# Recognition of fluorescence recovery protein by a nanobody

The target is the fluorescence recovery protein of cyanobacteria, and the binder is a nanobody (VHH) of 121 residues, numbered sequentially along its chain. Structures and effects on binding are all computed estimates, and none has been measured.

Target sequence: MVESALITWSDDEQAIAEEAFSCAYARAVQTVISTVRREADSINNAQSLWRLHDYLSTQRHVMEGRFDFRLEGILFVFASLVKENLLDLQELDGLDADKLAKIKAMSRF

Starting nanobody: DVQLQESGGGSVQAGGSLTLSCTASGLTNNDKINGWYRQAPGKERELIATIFPSGRTAYKDSVQGRFIITRDNTGDNTKSTVTLQMNRLKPEDTAVYYCNTLDLKTAEETWGQGTRVTVSS

Co-folded model of the target and the binder:
Amino acid sequence: MVESALITWSDDEQAIAEEAFSCAYARAVQTVISTVRREADSINNAQSLWRLHDYLSTQRHVMEGRFDFRLEGILFVFASLVKENLLDLQELDGLDADKLAKIKAMSRF
Amino acid sequence: DVQLQESGGGSVQAGGSLTLSCTASGLTNNDKINGWYRQAPGKERELIATIFPSGRTAYKDSVQGRFIITRDNTGDNTKSTVTLQMNRLKPEDTAVYYCNTLDLKTAEETWGQGTRVTVSS
Repeated sequence: MVESALITWSDDEQAIAEEAFSCAYARAVQTVISTVRREADSINNAQSLWRLHDYLSTQRHVMEGRFDFRLEGILFVFASLVKENLLDLQELDGLDADKLAKIKAMSRF
Repeated sequence: DVQLQESGGGSVQAGGSLTLSCTASGLTNNDKINGWYRQAPGKERELIATIFPSGRTAYKDSVQGRFIITRDNTGDNTKSTVTLQMNRLKPEDTAVYYCNTLDLKTAEETWGQGTRVTVSS
């Protein structure tokens, strides 16, 4: 399901969205940090060393694509964050019900 | 460095109430998210309550209306207290409860050691 790019946002909704976005970003960064620390402790050969490099390279690319705060596409971003457990849907409470329903529906796919 | 210390866990009969407290020591600022997580035996840790820098709160559906998160930053700049009031407790609320802080600017995360809550039927 593709959302219309002409969805309107009140000032209150924008503030909620920005706060939730910042929260999800910080959680994503912390997840990567935790993984790097754990994987670094278990490096014991060239293969495991280069696997950590590949992980970081992939994660940087994923994060650059996922954390794009533009209101035209933000419902898809939030749906992705909810799907990946970087944000709970309830942490977006205060958005109008239509936006929450669209985010919830999209997060299932 | 922020250090978190939980208290208030224990055993209670179903229908009862408990209040969990989490005291942050060290300098705190207004850019932190505070959360309560819980982990039942054999289950993944789950976020159940959040309070944002704005003061906005969010709750997992399973605890909405029964649990209340609050934050008190009164006093000097070196301490804050986050409280989870847990009402109408059910046996399925039995878990180890952890408080958590997440700095929005640095992504630094701090966890408490956990406090056990047991709800008997």

The starting design lies against a largely helical surface. In CDR2, Phe52 rests on target Glu19, Cys23 and Glu91, while Ser54 and Arg56 make polar contacts with Glu19, and Thr50 hydrogen-bonds to Glu91. Ile33 of CDR1 meets target Cys23, and CDR3 covers the target helix from Ser22 to Gln30. Framework residues Lys60 and Asp61 pair with target Asp88 and Gln90, respectively. Each candidate is made from, and compared with, the current lead, initially this design.

1. With p.Ser54Ile and p.Leu104Gly, the modelled interface deteriorates sharply. No reliable binding pose emerges. Isoleucine lacks the hydroxyl that Ser54 offers target Glu19, and glycine removes the side chain resting on target Ser22 and Cys23. Either loss could be responsible.

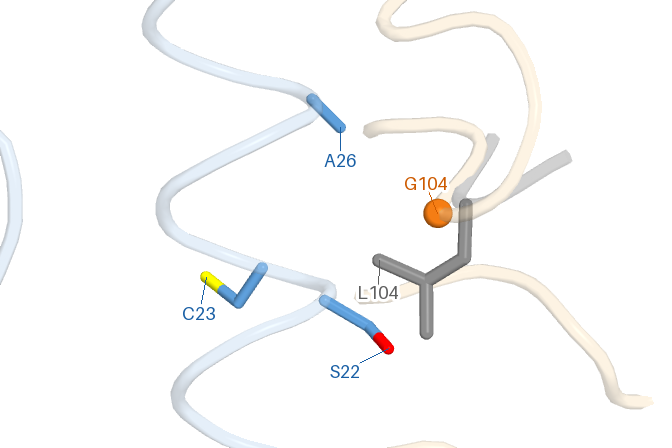
The p.Leu104Gly change, overlaid on the lead's pose near target Ser22, Cys23 and Ala26, with the old side chain gray, the new orange and target residues blue. Dashes in these pictures mark polar contacts in a single prediction; a bond that most other predictions lack is treated as absent in the text.

2. The change p.Tyr59Leu makes the modelled interface deteriorate greatly. The complex is no longer predicted with confidence. This CDR2 tyrosine only grazes target Gln90, so its contacts do not explain the result; its ring may instead support the nanobody's own structure.

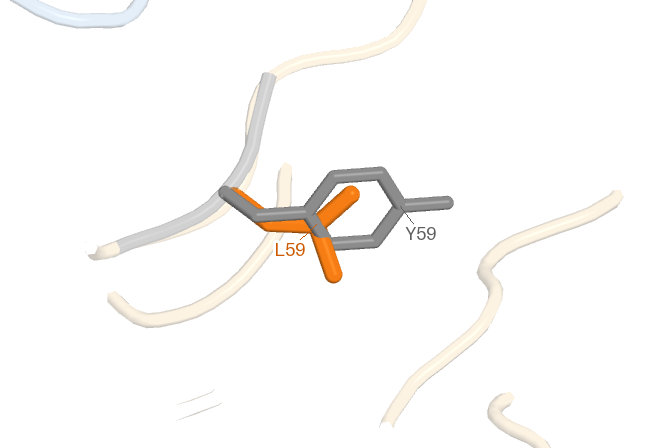
The p.Tyr59Leu change on the lead's pose, with no target residue near enough to draw.

3. With p.Phe52Lys, the modelled interface holds about level, and the lead stays. Lysine lies against the same target residues, Glu19, Cys23 and Glu91, and adds a salt bridge to Glu91. However, binder Thr50 loses its hydrogen bond to Glu91, and Arg56 loses its Glu19 salt bridge and its bond to the Glu91 backbone. New hydrogen bonds join Arg56 to the backbone of target Asp93, and the Tyr59 backbone to target Gln90. Gains and losses appear to cancel.

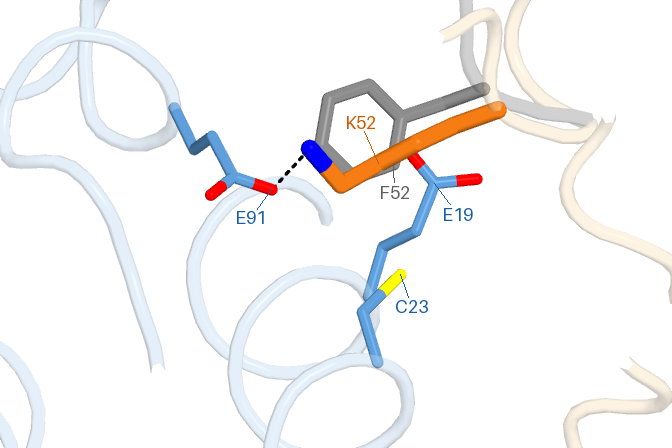
The p.Phe52Lys change beside target Glu19, Cys23 and Glu91.

4. Under p.Arg56Tyr, the modelled interface deteriorates severely. Arginine lies against target Ile16, forms a salt bridge with Glu19 and hydrogen-bonds to the Glu91 backbone. Tyrosine yields no dependable pose, plausibly because a neutral, rigid ring cannot serve all three partners.

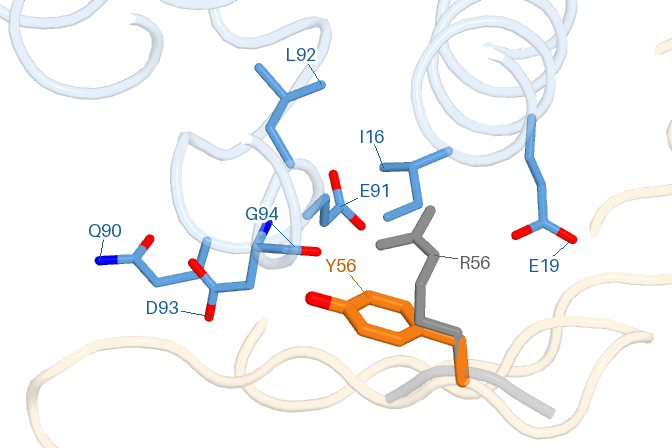
The p.Arg56Tyr change on the lead's pose, near target Ile16, Glu19 and Gln90 through Gly94.

5. The change p.Arg56Trp causes the modelled interface to deteriorate heavily. Again the nanobody's placement is uncertain. Tryptophan offers ample surface for target Ile16 but no charge for Glu19. Both aromatic replacements suggest that this acidic site suits a flexible, positive hydrogen-bond donor.

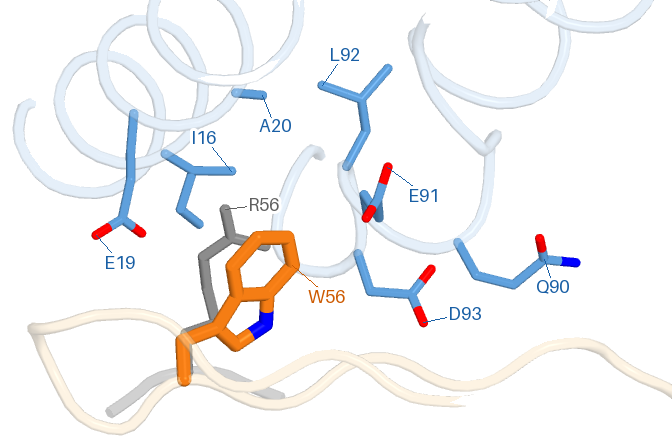
The p.Arg56Trp change on the lead's pose, near target Ile16, Glu19, Ala20 and Gln90 through Asp93.

6. With p.Ser54Asp and p.Leu104Phe, the modelled interface deteriorates by a wide margin. No convincing pose is found. Aspartate would bring negative charge next to target Glu19, while phenylalanine might crowd Ser22 and Cys23 on the target helix. The two effects cannot be separated.

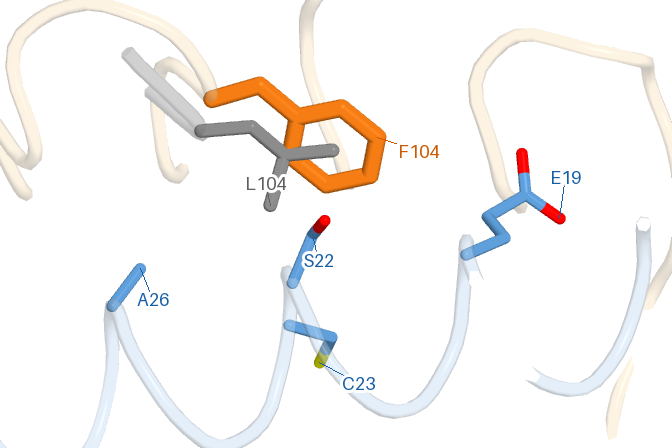
The p.Leu104Phe change on the lead's pose, near target Glu19, Ser22, Cys23 and Ala26.

7. Combining p.Ser54Tyr and p.Tyr59Asn, the candidate sees its modelled interface deteriorate steeply. Its pose is unresolved. Tyrosine at 54 carries its hydroxyl much farther out than serine, perhaps beyond target Glu19. Yet replacing Tyr59 was damaging alone in candidate 2, so position 54 need not be the cause.

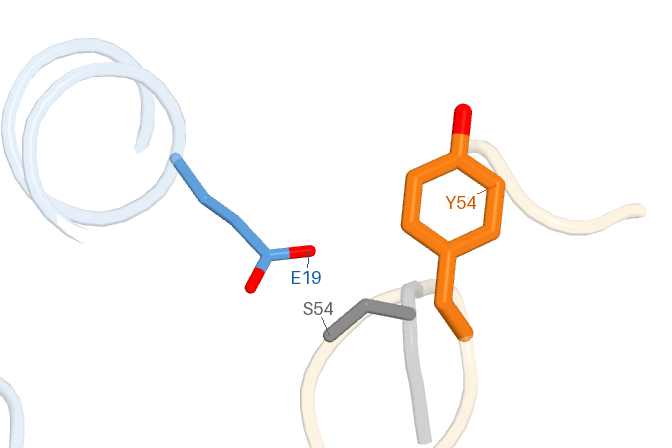
The p.Ser54Tyr change on the lead's pose, beside target Glu19.

8. With p.Ser54Gly alone, the modelled interface deteriorates drastically. The prediction settles on no trustworthy pose. Serine bonds to target Glu19 through both backbone and side chain, whereas glycine has no hydroxyl and tends to loosen a loop. This isolated change suggests that serine contributes more than smallness.

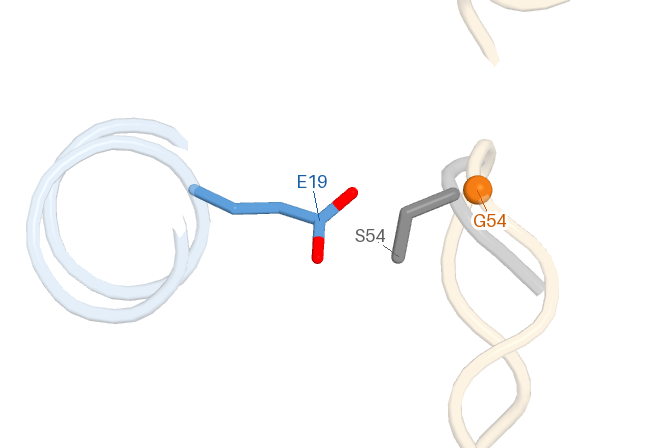
The p.Ser54Gly change on the lead's pose, beside target Glu19.

9. Under p.Ile33Thr and p.Phe52Ser, the modelled interface deteriorates profoundly. No firm pose remains. Both original side chains cover target Cys23, and Phe52 also reaches Glu19 and Glu91. Smaller, polar replacements probably leave this patch poorly filled, whereas the long lysine of candidate 3 still spanned it. Neither change can be blamed individually.

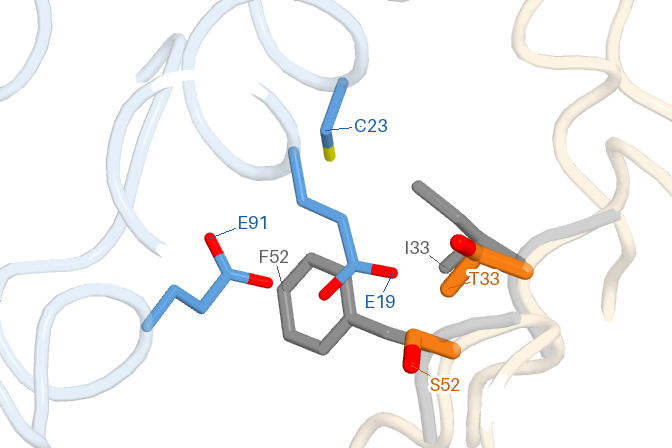
The p.Phe52Ser and p.Ile33Thr changes on the lead's pose, near target Glu19, Cys23 and Glu91.

10. With p.Glu109Ala, the modelled interface improves, and this candidate becomes the current lead. Alanine sits against target Gln30 just as the CDR3 glutamate did, so the contacts offer no clear explanation. Possibly it helps to shed a charge that had no salt-bridge partner on the target and was costly to shield from water.

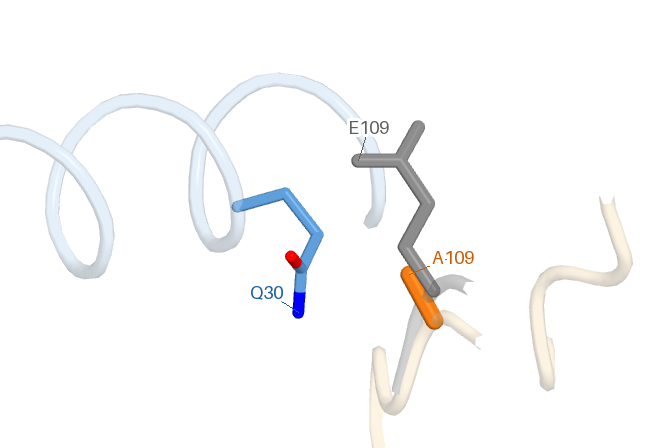
The p.Glu109Ala change beside target Gln30.

11. The changes p.Ser54Arg and p.Leu102Asp make the modelled interface deteriorate substantially. Arginine keeps the backbone hydrogen bond to target Glu19, lies against it and replaces serine's side-chain bond with a salt bridge. In CDR3, however, aspartate only brushes target Arg27, where leucine rested on both Ala26 and Arg27. Lost nonpolar packing may outweigh the new charge pair, although arginine could carry its own cost.

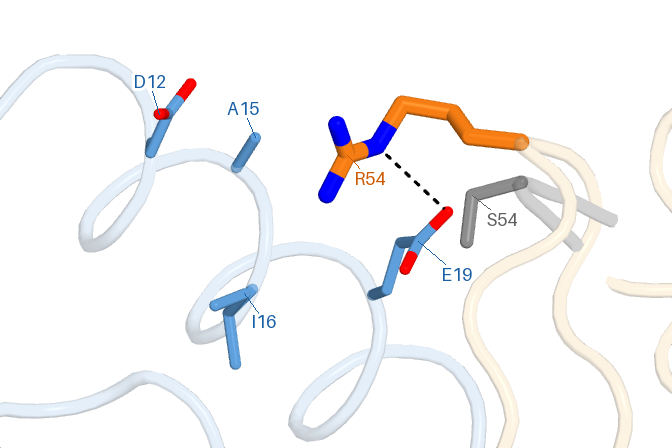
The p.Ser54Arg change near target Asp12, Ala15, Ile16 and Glu19.

12. With p.Pro53Ile and p.Asp103Ser, the modelled interface deteriorates markedly. Proline's packing against target Glu19 gives way to a backbone hydrogen bond from isoleucine. Position 103 still only skims target Ala26, and binder Leu102 loses contact with target Arg27. These modest shifts hardly explain so large a decline; proline may help hold CDR2 in shape.

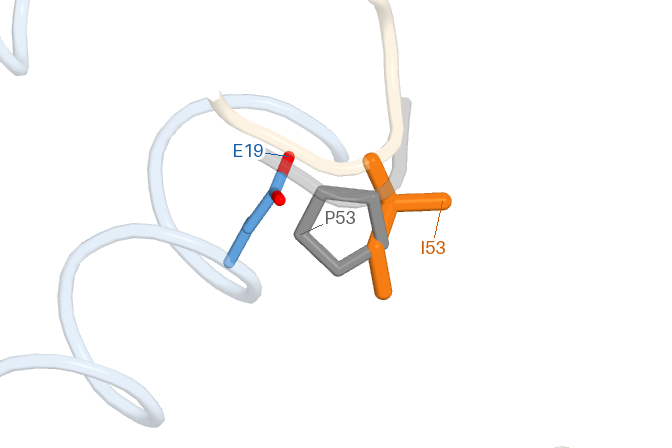
The p.Pro53Ile change beside target Glu19.

13. Under p.Ser54Asp and p.Leu102Arg, the modelled interface deteriorates sharply. No credible pose is obtained. Each change puts like charges together, aspartate near target Glu19 and arginine near target Arg27. Repulsion at either site, or loss of the original hydrogen bonding and packing, could account for the result.

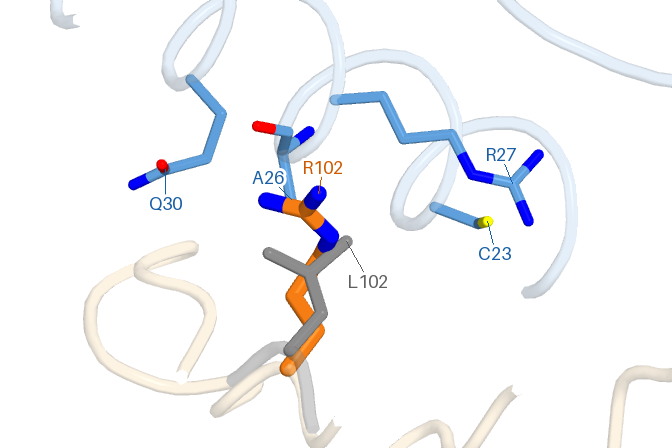
The p.Leu102Arg change on the lead's pose, near target Cys23, Ala26, Arg27 and Gln30.

14. With p.Asn29Ser, the modelled interface is essentially unchanged, and the change is not kept. Neither residue at this CDR1 position touches the target consistently, which fits an uneventful exchange of small polar side chains.

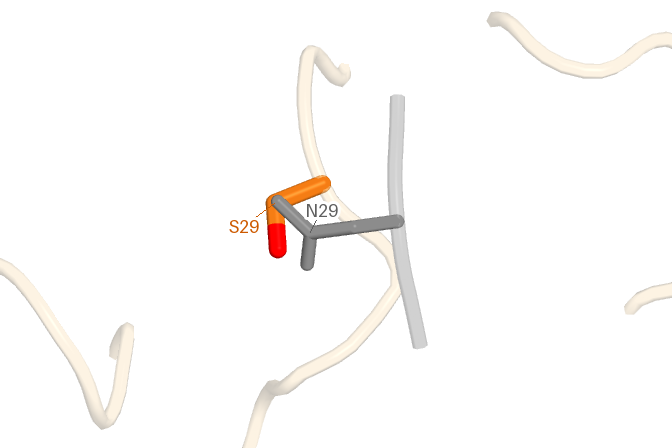
The p.Asn29Ser change, with no target residue near enough to draw.

15. The change p.Asp103Tyr leaves the modelled interface much as it was, and the lead stands. The faint contact with target Ala26 disappears, and binder Leu104 loses its contact with target Cys23. Position 103 seems peripheral, since the added ring finds no lasting partner on the target.

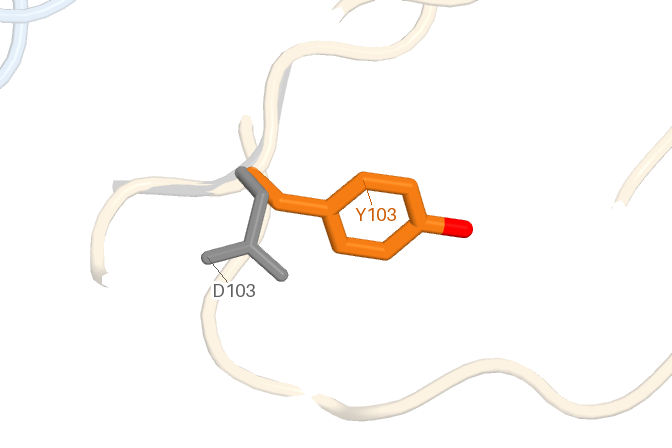
The p.Asp103Tyr change, with no target residue near enough to draw.

16. With p.Lys32Tyr and p.Ile33Val, the modelled interface improves, and both changes join Ala109 in the current lead. Position 32 makes no stable target contact before or after, while valine keeps isoleucine's contact with target Cys23. Binder Thr50 now packs against target Glu91, and Leu102 parts from target Arg27. A subtle reseating of the loops may be responsible, but neither change can be credited alone.

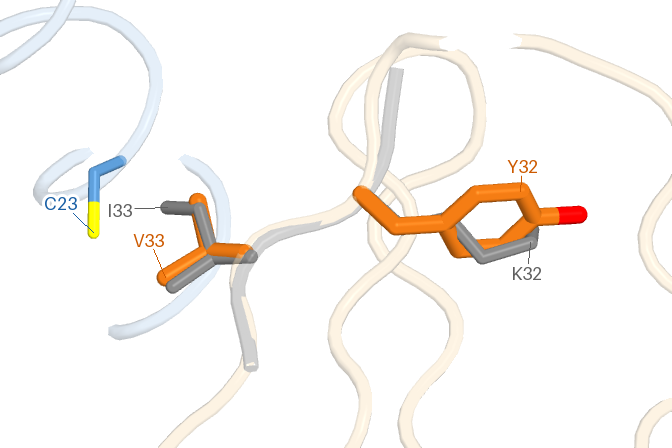
The p.Ile33Val and p.Lys32Tyr changes, with target Cys23.

17. Under p.Ala107Ser and p.Ala109Val, the modelled interface remains about the same, and neither change is adopted. Serine preserves alanine's contacts with target Ala26 and Val29 and its backbone hydrogen bond to Gln30. Valine still rests on Gln30. This end of CDR3 apparently accepts slightly larger neutral residues without benefit.

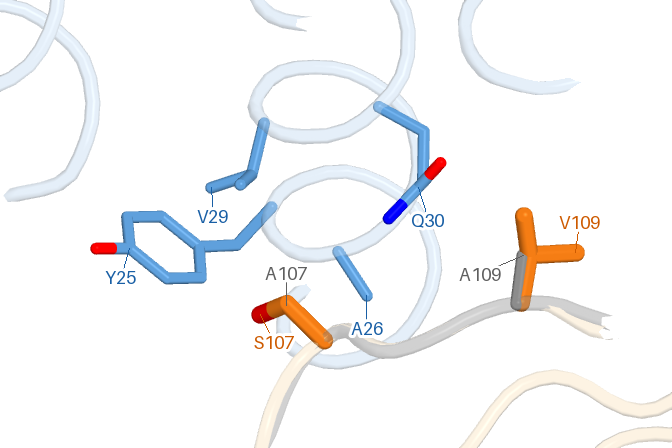
The p.Ala107Ser and p.Ala109Val changes near target Tyr25, Ala26, Val29 and Gln30.

The best design overall is candidate 16, carrying p.Lys32Tyr, p.Ile33Val and p.Glu109Ala. Its modelled interface is confidently predicted and greatly improved over the start.

Final nanobody: DVQLQESGGGSVQAGGSLTLSCTASGLTNNDYVNGWYRQAPGKERELIATIFPSGRTAYKDSVQGRFIITRDNTGDNTKSTVTLQMNRLKPEDTAVYYCNTLDLKTAEATWGQGTRVTVSS

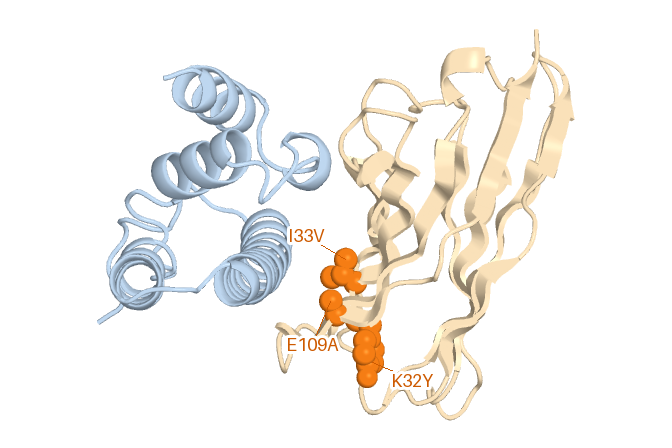
The whole final complex, with the target pale blue, the binder pale orange and side chains differing from the start as orange spheres.

For this target, the predictions favor an intact CDR2 facing its Glu19 and Glu91. Binder Ser54 supplies a short hydrogen-bond donor, Arg56 a flexible positive side chain, and Thr50 a hydroxyl for Glu91. Position 52 appears to need a side chain that spans the patch, whether phenylalanine or lysine. Tyr59, and probably Pro53, are best retained despite their limited contacts. Framework Lys60 and Asp61 complement target Asp88 and Gln90, although their importance is untested.

Along the target helix from Ser22 to Gln30, the predictions favor modest nonpolar side chains: binder Val33, accompanied by Tyr32, leucines at 102 and 104, and small neutral residues at 107 and 109. They argue against aromatics at 56, glycine at 54 and glutamate at 109. With less certainty, because those changes came in pairs, they also disfavor other replacements at 54, charge at 102, glycine or phenylalanine at 104, and small polar residues at both 33 and 52.